The target is a bacterial carrier domain-containing protein.

Target sequence: MTEDQIYAAIVEIISQTLDDKGLDVPEITPATEVLGDELGIDSLDLATLVSELEKKIGFDPFAKGFIEFKTVGELTKLYVR

Starting antibody Fv, numbered sequentially along each chain: VH: EVQLVESGGGLVQPGGSLRLSCAASGFTFSSYVMSWVRQAPGKGLEWVSVILPEGIIGYADSVKGRFTISRHNSKNTLYLQMNSLRAEDTAVYYCARDHSREDVWGQGTTVTVSS VL: DIVMTQSPSFLSASVGDRVTITCRASQGDQADLAWYQQKPGKAPKLLIYAASKLGSGVPSRFSGSGSGTEFTLTISSLQPEDFATYYCQQTDFRLQATFGQGTKLEIK

Computed backbone of the complex, before any changes:
Amino acid sequence: MTEDQIYAAIVEIISQTLDDKGLDVPEITPATEVLGDELGIDSLDLATLVSELEKKIGFDPFAKGFIEFKTVGELTKLYVR
Amino acid sequence: EVQLVESGGGLVQPGGSLRLSCAASGFTFSSYVMSWVRQAPGKGLEWVSVILPEGIIGYADSVKGRFTISRHNSKNTLYLQMNSLRAEDTAVYYCARDHSREDVWGQGTTVTVSS
Amino acid sequence: DIVMTQSPSFLSASVGDRVTITCRASQGDQADLAWYQQKPGKAPKLLIYAASKLGSGVPSRFSGSGSGTEFTLTISSLQPEDFATYYCQQTDFRLQATFGQGTKLEIK
Repeated sequence: MTEDQIYAAIVEIISQTLDDKGLDVPEITPATEVLGDELGIDSLDLATLVSELEKKIGFDPFAKGFIEFKTVGELTKLYVR
Repeated sequence: EVQLVESGGGLVQPGGSLRLSCAASGFTFSSYVMSWVRQAPGKGLEWVSVILPEGIIGYADSVKGRFTISRHNSKNTLYLQMNSLRAEDTAVYYCARDHSREDVWGQGTTVTVSS
Repeated sequence: DIVMTQSPSFLSASVGDRVTITCRASQGDQADLAWYQQKPGKAPKLLIYAASKLGSGVPSRFSGSGSGTEFTLTISSLQPEDFATYYCQQTDFRLQATFGQGTKLEIK
């Protein structure tokens, strides 16, 4: 998958997670912090997101340990091969 | 009224097995994160395991490979299968509805691992 | 695993005092922090979730603050019913959760 396709998948999953929780979906940009106050998702929602990305993309960038990230854009880049 | 009721605790020998159950009522069980937390006599809280609505699972290192968390959503029941039990597994085991503004805990069930 | 260290381990204070308990995590990576109260012989009760948000039905004298690896629980005016043991818990996106060792609060 291309970087743009990965980014779109992340935004889609976050938006669906917020919809499922009955929360408003804000504008999401590459600078949006994944666990920041803007989104209202938590670490377990992020765990679900990462699990879904592995299913879609076919690999887990965290398999060998944690890699620091804050933003949607930073997360996207971890999945680019 | 939201309730969690643990059962299945008891006395078991080292190396034995035991299955804990947690019956849930008063809420949409399938929609919630569920956890097991234990507390050895006179000690602090120790997280044991978590299961998400999507079925994603986490275990504490101390129990990984020996304990299995599961849920049966149509029966509103959480389980903890405990194998290869050790003396240090002796504790009160709580089930909890986790990851919400209002936590719910059971009364606990006591597991004693002793010869 | 993440190591959670609470300080102090024991605290003695008078009714009406302002009490602060600190929790430090060995890592703060994509994690949430909660505070729990436990009275003797009872199951724990959530006080604070997401570091600073008040749990349902929790008195407003309880507050939480902090981010990253350092967090505090504050009781603004200690009441007799606040005699308990307090735990922080961190949960991360890798589905690891860890309680601190606890802070026993004695009221004098």

All structures here are computed, and the effect of each sequence change is inferred from those predictions rather than measured.

## Candidate 1: light F93P

The light F93P variant's predicted affinity for the target falls sharply. In the parent, here the starting design, light Phe93 in CDR-L3 rests against the target's Ser43, Leu46, Val50, Phe62 and Phe66, a mostly hydrophobic patch well suited to an aromatic ring. With proline, the model cannot place the antibody reliably. Proline covers much less surface and restricts the backbone, and either could explain the loss. The parent is kept.

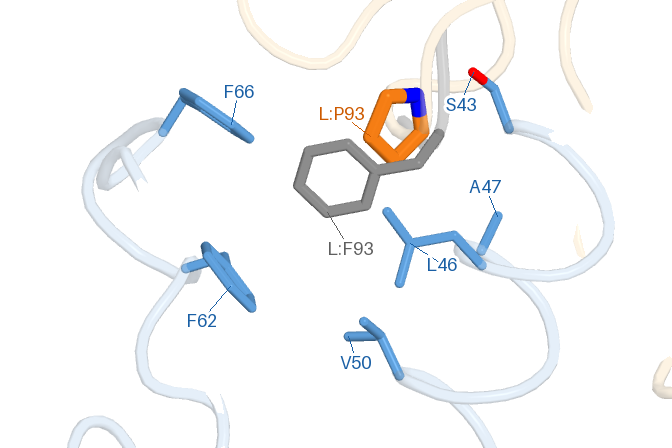
Light F93P beside target Leu46, Val50, Phe62 and Phe66, with the old side chain gray, the new one orange and target residues blue. Each close-up shows one of several predicted models, with close polar atoms joined by dashes; the text follows the consensus of the predictions, so the two can differ.

## Candidate 2: heavy I56A

Our model suggests that heavy I56A greatly hinders recognition of the target. Heavy Ile56, in CDR-H2, lies against Thr48 on the target's helix, whereas the alanine variant has no dependable binding pose. A lone methyl group probably cannot reach far enough to cover the helix surface. Isoleucine stays.

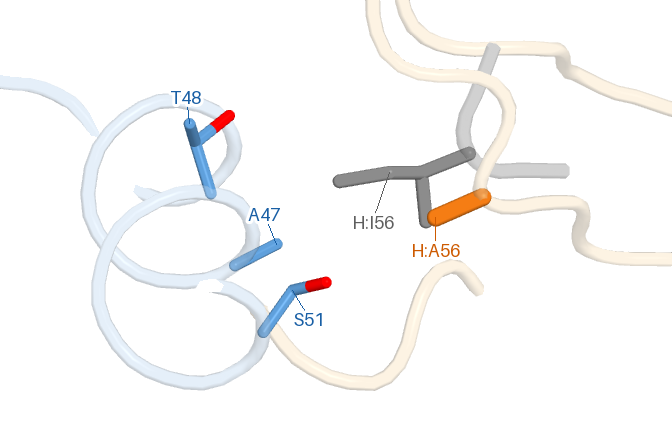
Heavy I56A with target Ala47, Thr48 and Ser51.

## Candidate 3: light F93D and R94Q

In the light F93D and R94Q variant, predicted recognition of the target is far poorer than in the parent. The pair replaces the Phe93 ring and the neighboring Arg94, which hydrogen-bonds to the backbone of target Phe62, and no convincing complex results. Burying a carboxylate among hydrophobic side chains is a plausible cause, although the two effects cannot be separated. Neither substitution is kept.

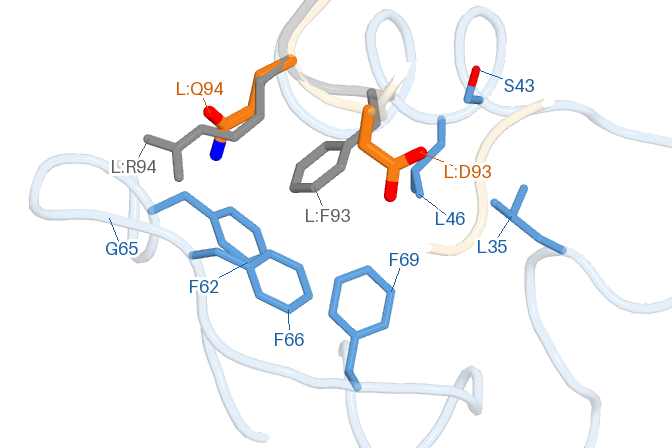
Light F93D and R94Q, laid onto the parent's pose, with target Leu46, Phe62, Gly65 and Phe66.

## Candidate 4: light F93Y

Variant light F93Y, modelled against the target, shows a large loss in affinity. Tyrosine retains the ring that meets target Leu46, Val50, Phe62 and Phe66 and adds only a hydroxyl, yet the pose becomes uncertain. The patch may lack either room or a hydrogen-bonding partner for that group, so aromatic character alone seems insufficient. Phenylalanine stays.

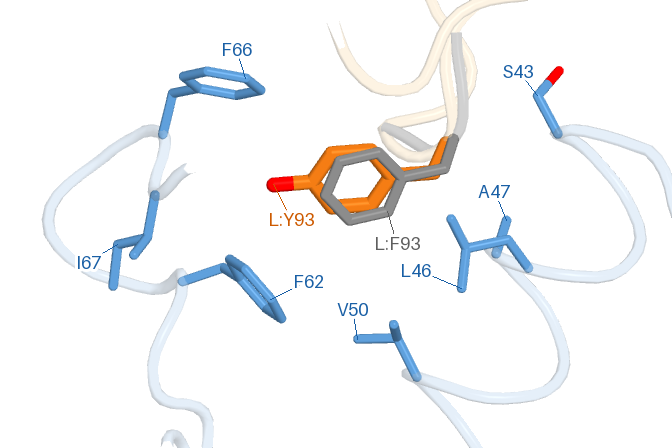
Light F93Y with target Leu46, Val50, Phe62 and Phe66.

## Candidate 5: heavy I56L

The short version for heavy I56L: better predicted binding. Isoleucine contacts target Thr48, while leucine contacts Ser51, about one turn further along the helix. Elsewhere, light Phe93 loses its contact with target Ser43. The two aliphatic side chains are the same size, so the gain probably comes from shape, with leucine branching further from the backbone. This candidate becomes the parent.

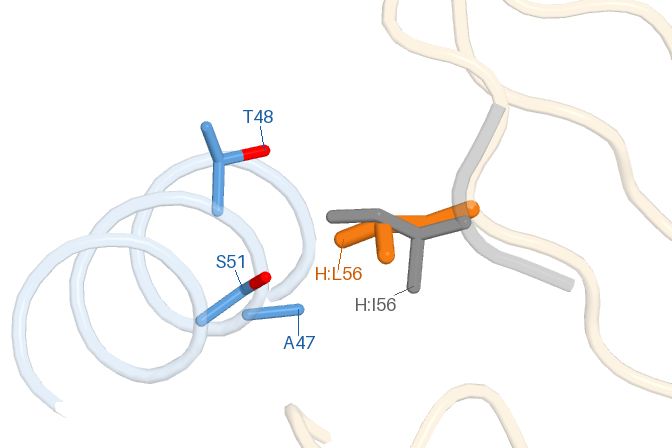
Heavy I56L with target Ala47, Thr48 and Ser51.

## Candidate 6: light D29R and R94M

The light D29R and R94M variant's computed affinity for the target increases. In the current parent, light Asp29 in CDR-L1 touches target Phe66 but sits close to the similarly charged Glu68. Arginine keeps the Phe66 contact without that repulsion. Light Arg94, which in this parent forms a salt bridge with target Asp60, gives way to a methionine lying against Gly65 and Phe66. Light Phe93 also picks up a contact with Phe66, while light Gln30 loses one with Leu46.

Charge relief and added nonpolar contact could both help, but neither substitution is tested alone. Both carry forward in the new parent.

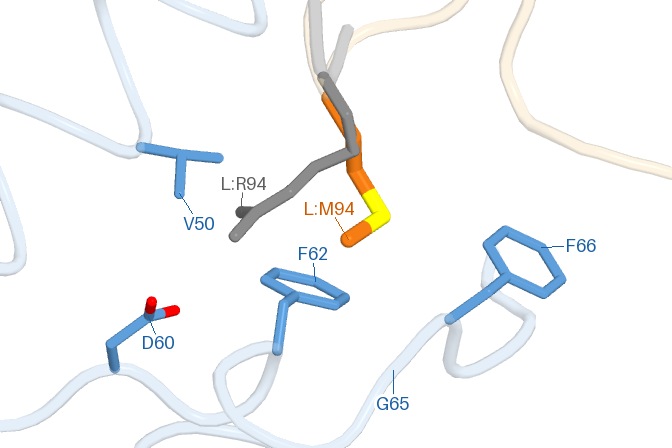
Light R94M with target Asp60, Phe62, Gly65 and Phe66.

## Candidate 7: light G28P

Our model suggests that light G28P has essentially no effect on recognition of the target. Glycine and proline both only graze target Phe66 from this CDR-L1 position. The loop apparently tolerates a stiffer backbone here but gains nothing from it, and the parent is unchanged.

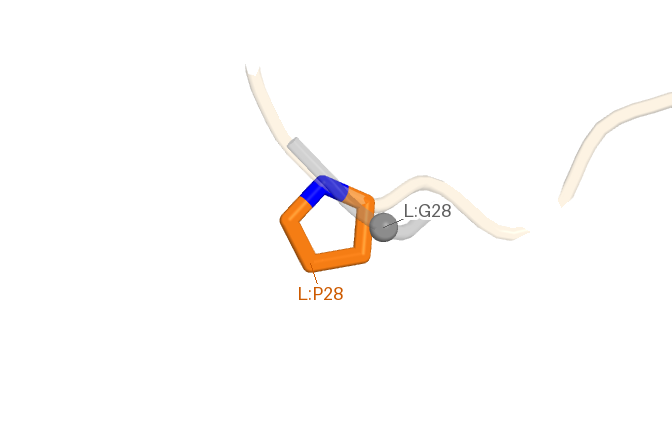
Light G28P, with no target residue near enough to be drawn.

## Candidate 8: light L95T

In the light L95T variant, modelled recognition of the target is much weaker than in the parent. Light Leu95 in CDR-L3 sits against target Ala47, which the shorter, more polar threonine scarcely reaches. Because alanine projects so little from the helix, the antibody probably has to supply the nonpolar bulk that closes the gap. Leucine is retained.

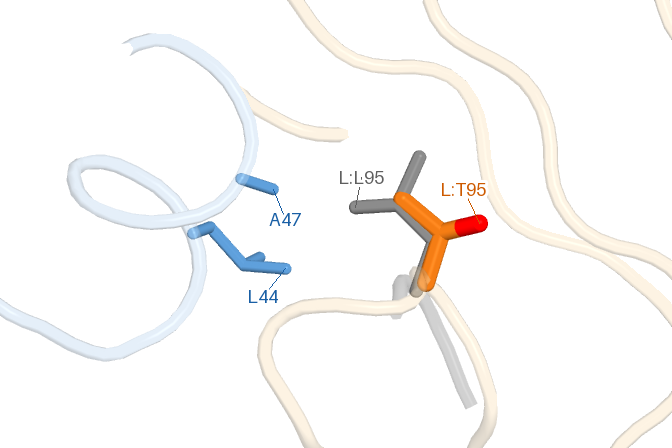
Light L95T with target Leu44 and Ala47.

## Candidate 9: light G28Q

Variant light G28Q, assessed against the target, shows a predicted gain in affinity. Like glycine, glutamine only brushes target Phe66, and the one change elsewhere is that light Phe93 loses a contact with target Ala47. The contacts do not explain the improvement. This candidate becomes the parent.

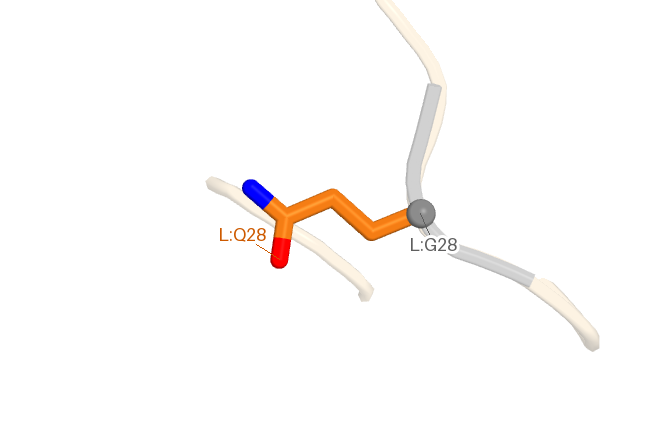
Light G28Q, with no target residue near enough to be drawn.

## Candidate 10: light D92T

The short version for light D92T: likely no change in predicted binding. Aspartate and threonine at this CDR-L3 position both make only marginal contact with target Ser43 and Leu44. Neighboring light Thr91 gains a contact with Leu44, to no evident benefit. The negative charge at position 92 seems to matter little, and the parent stands.

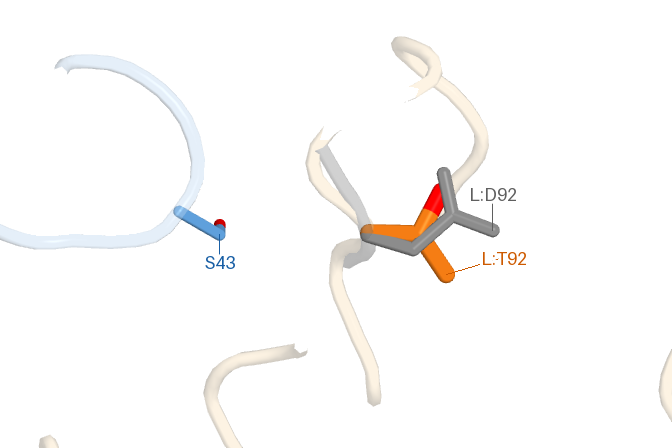
Light D92T with target Ser43.

## Candidate 11: heavy V33G and light R29I

The heavy V33G and light R29I variant's expected affinity for the target drops steeply. Heavy Val33 in CDR-H1 normally meets target Leu44, and light Arg29 meets Phe66. Neither replacement holds a stable contact, and the antibody shifts on the target. Light Gln30 trades Phe69 for Leu35, light Asp32 no longer presses against Asp42, and light Phe93 regains Ala47.

Losing support at two separate points may let the pose slip, but the loss cannot be assigned to either substitution. Both are dropped.

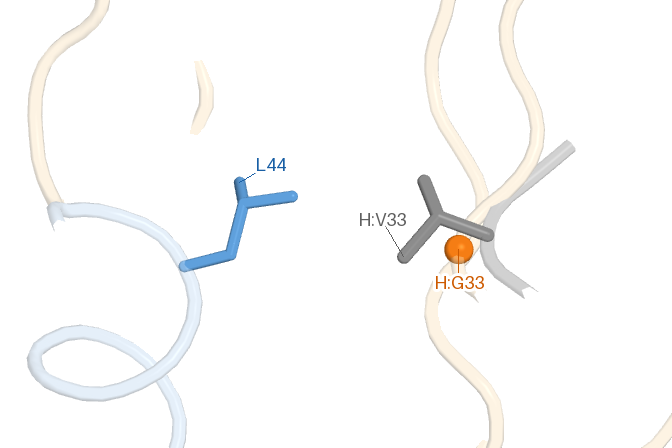
Heavy V33G with target Leu44.

## Candidate 12: light F93Y and L95G

Our model suggests that light F93Y with L95G severely impairs recognition of the target. In the parent, light Phe93 contacts target Leu46, Val50, Phe62, Phe66 and Phe69, and light Leu95 covers Ala47. The variant yields no trustworthy pose. This agrees with the earlier losses from tyrosine at 93 and a smaller residue at 95, although glycine's own contribution is unknown. The parent is kept.

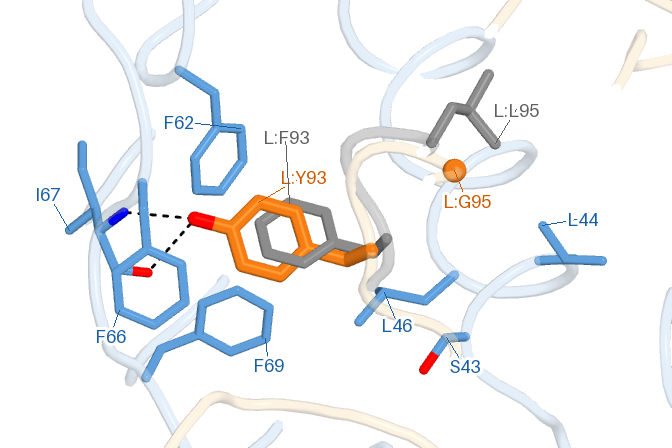
Light F93Y and L95G with target Leu44, Leu46, Phe62, Phe66 and Phe69.

## Candidate 13: heavy L56T

In the heavy L56T variant, computed recognition of the target falls far below that of the parent. Leucine rests on target Ser51, whereas threonine hardly touches it and forms no hydrogen bond despite its hydroxyl. Taken with alanine and isoleucine, this suggests that the position needs a sizeable aliphatic side chain to reach the helix. Leucine stays.

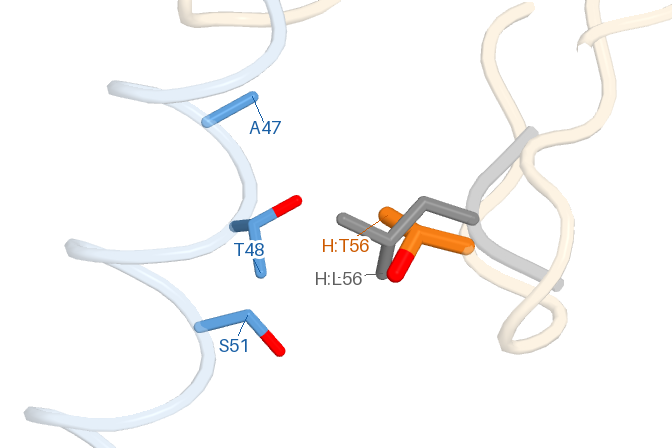
Heavy L56T with target Ala47, Thr48 and Ser51.

## Candidate 14: light D32H

Variant light D32H, modelled against the target, suffers a large loss in affinity. Light Asp32 in CDR-L1 lies close to the like charge of target Asp42, but it also hydrogen-bonds to both the backbone and the side chain of Ser43. Histidine removes the repulsion and still touches Asp42, yet loses the Ser43 interactions. Heavy His99 gains contact and a hydrogen bond with Asp42, and light Thr91 gains contact with Leu44, without making up the difference. The Ser43 bonds appear to be worth more than the nearby charge costs, and aspartate is retained.

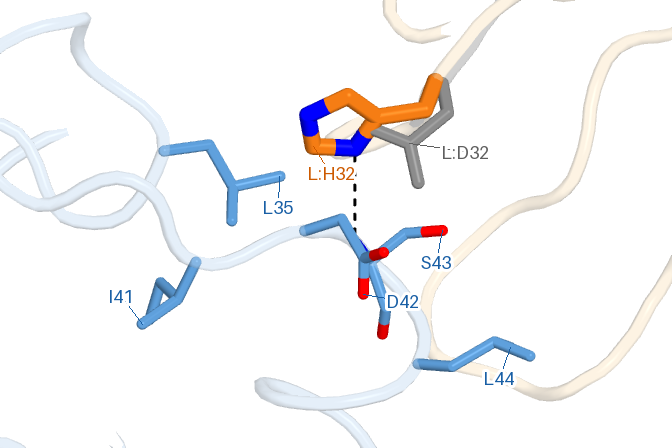
Light D32H with target Asp42, Ser43 and Leu44.

## Candidate 15: heavy V33Y and light D32H

The short version for heavy V33Y with light D32H: much worse predicted binding. Tyrosine preserves valine's contact with target Leu44 and adds hydrogen bonds to the backbone and side chain of Asp45. Light Thr91 again touches Leu44, and light His32 again lacks the Ser43 bonds. Since D32H alone produces a large loss, this shows only that tyrosine does not rescue it. Neither substitution is kept.

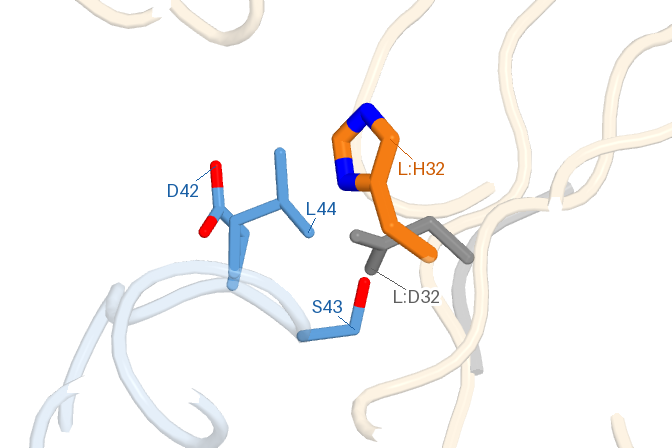
Light D32H with target Asp42, Ser43 and Leu44.

## The overall best design

Candidate 9 is the best design, carrying heavy I56L and light G28Q, D29R and R94M. Its modelled interface is confident, and its predicted binding is far better than that of the starting design.

Final sequence: VH: EVQLVESGGGLVQPGGSLRLSCAASGFTFSSYVMSWVRQAPGKGLEWVSVILPEGLIGYADSVKGRFTISRHNSKNTLYLQMNSLRAEDTAVYYCARDHSREDVWGQGTTVTVSS VL: DIVMTQSPSFLSASVGDRVTITCRASQQRQADLAWYQQKPGKAPKLLIYAASKLGSGVPSRFSGSGSGTEFTLTISSLQPEDFATYYCQQTDFMLQATFGQGTKLEIK

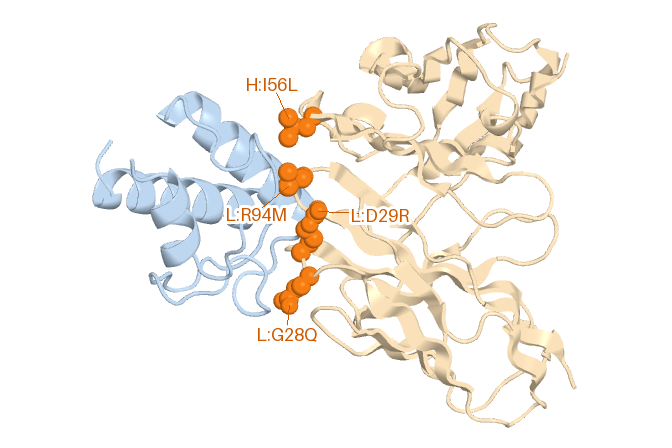
The final complex, with the target pale blue, the antibody pale orange and side chains that differ from the start as orange spheres.

## What this target wants

The predictions favor phenylalanine at light 93, against the target's Leu46, Val50, Phe62, Phe66 and Phe69, and leucines at light 95 and heavy 56, against Ala47 and Ser51. They also favor aspartate at light 32 to hydrogen-bond with Ser43, despite nearby Asp42. Around target Phe66, light Arg29 and Met94 are favored as a pair. Light 28 does best with glutamine for unclear reasons, and light 92 accepts aspartate or threonine.

Heavy Val33, Leu52 and His99 surround target Leu44, while heavy Glu54, light Gln30 and light Thr91 hydrogen-bond to Thr48, the Phe69 backbone and Ser43, respectively. None of these is tested alone.

The predictions argue against proline or polar groups at light 93, small residues at heavy 56 or light 95, and giving up the Ser43 hydrogen bonds to relieve a charge repulsion.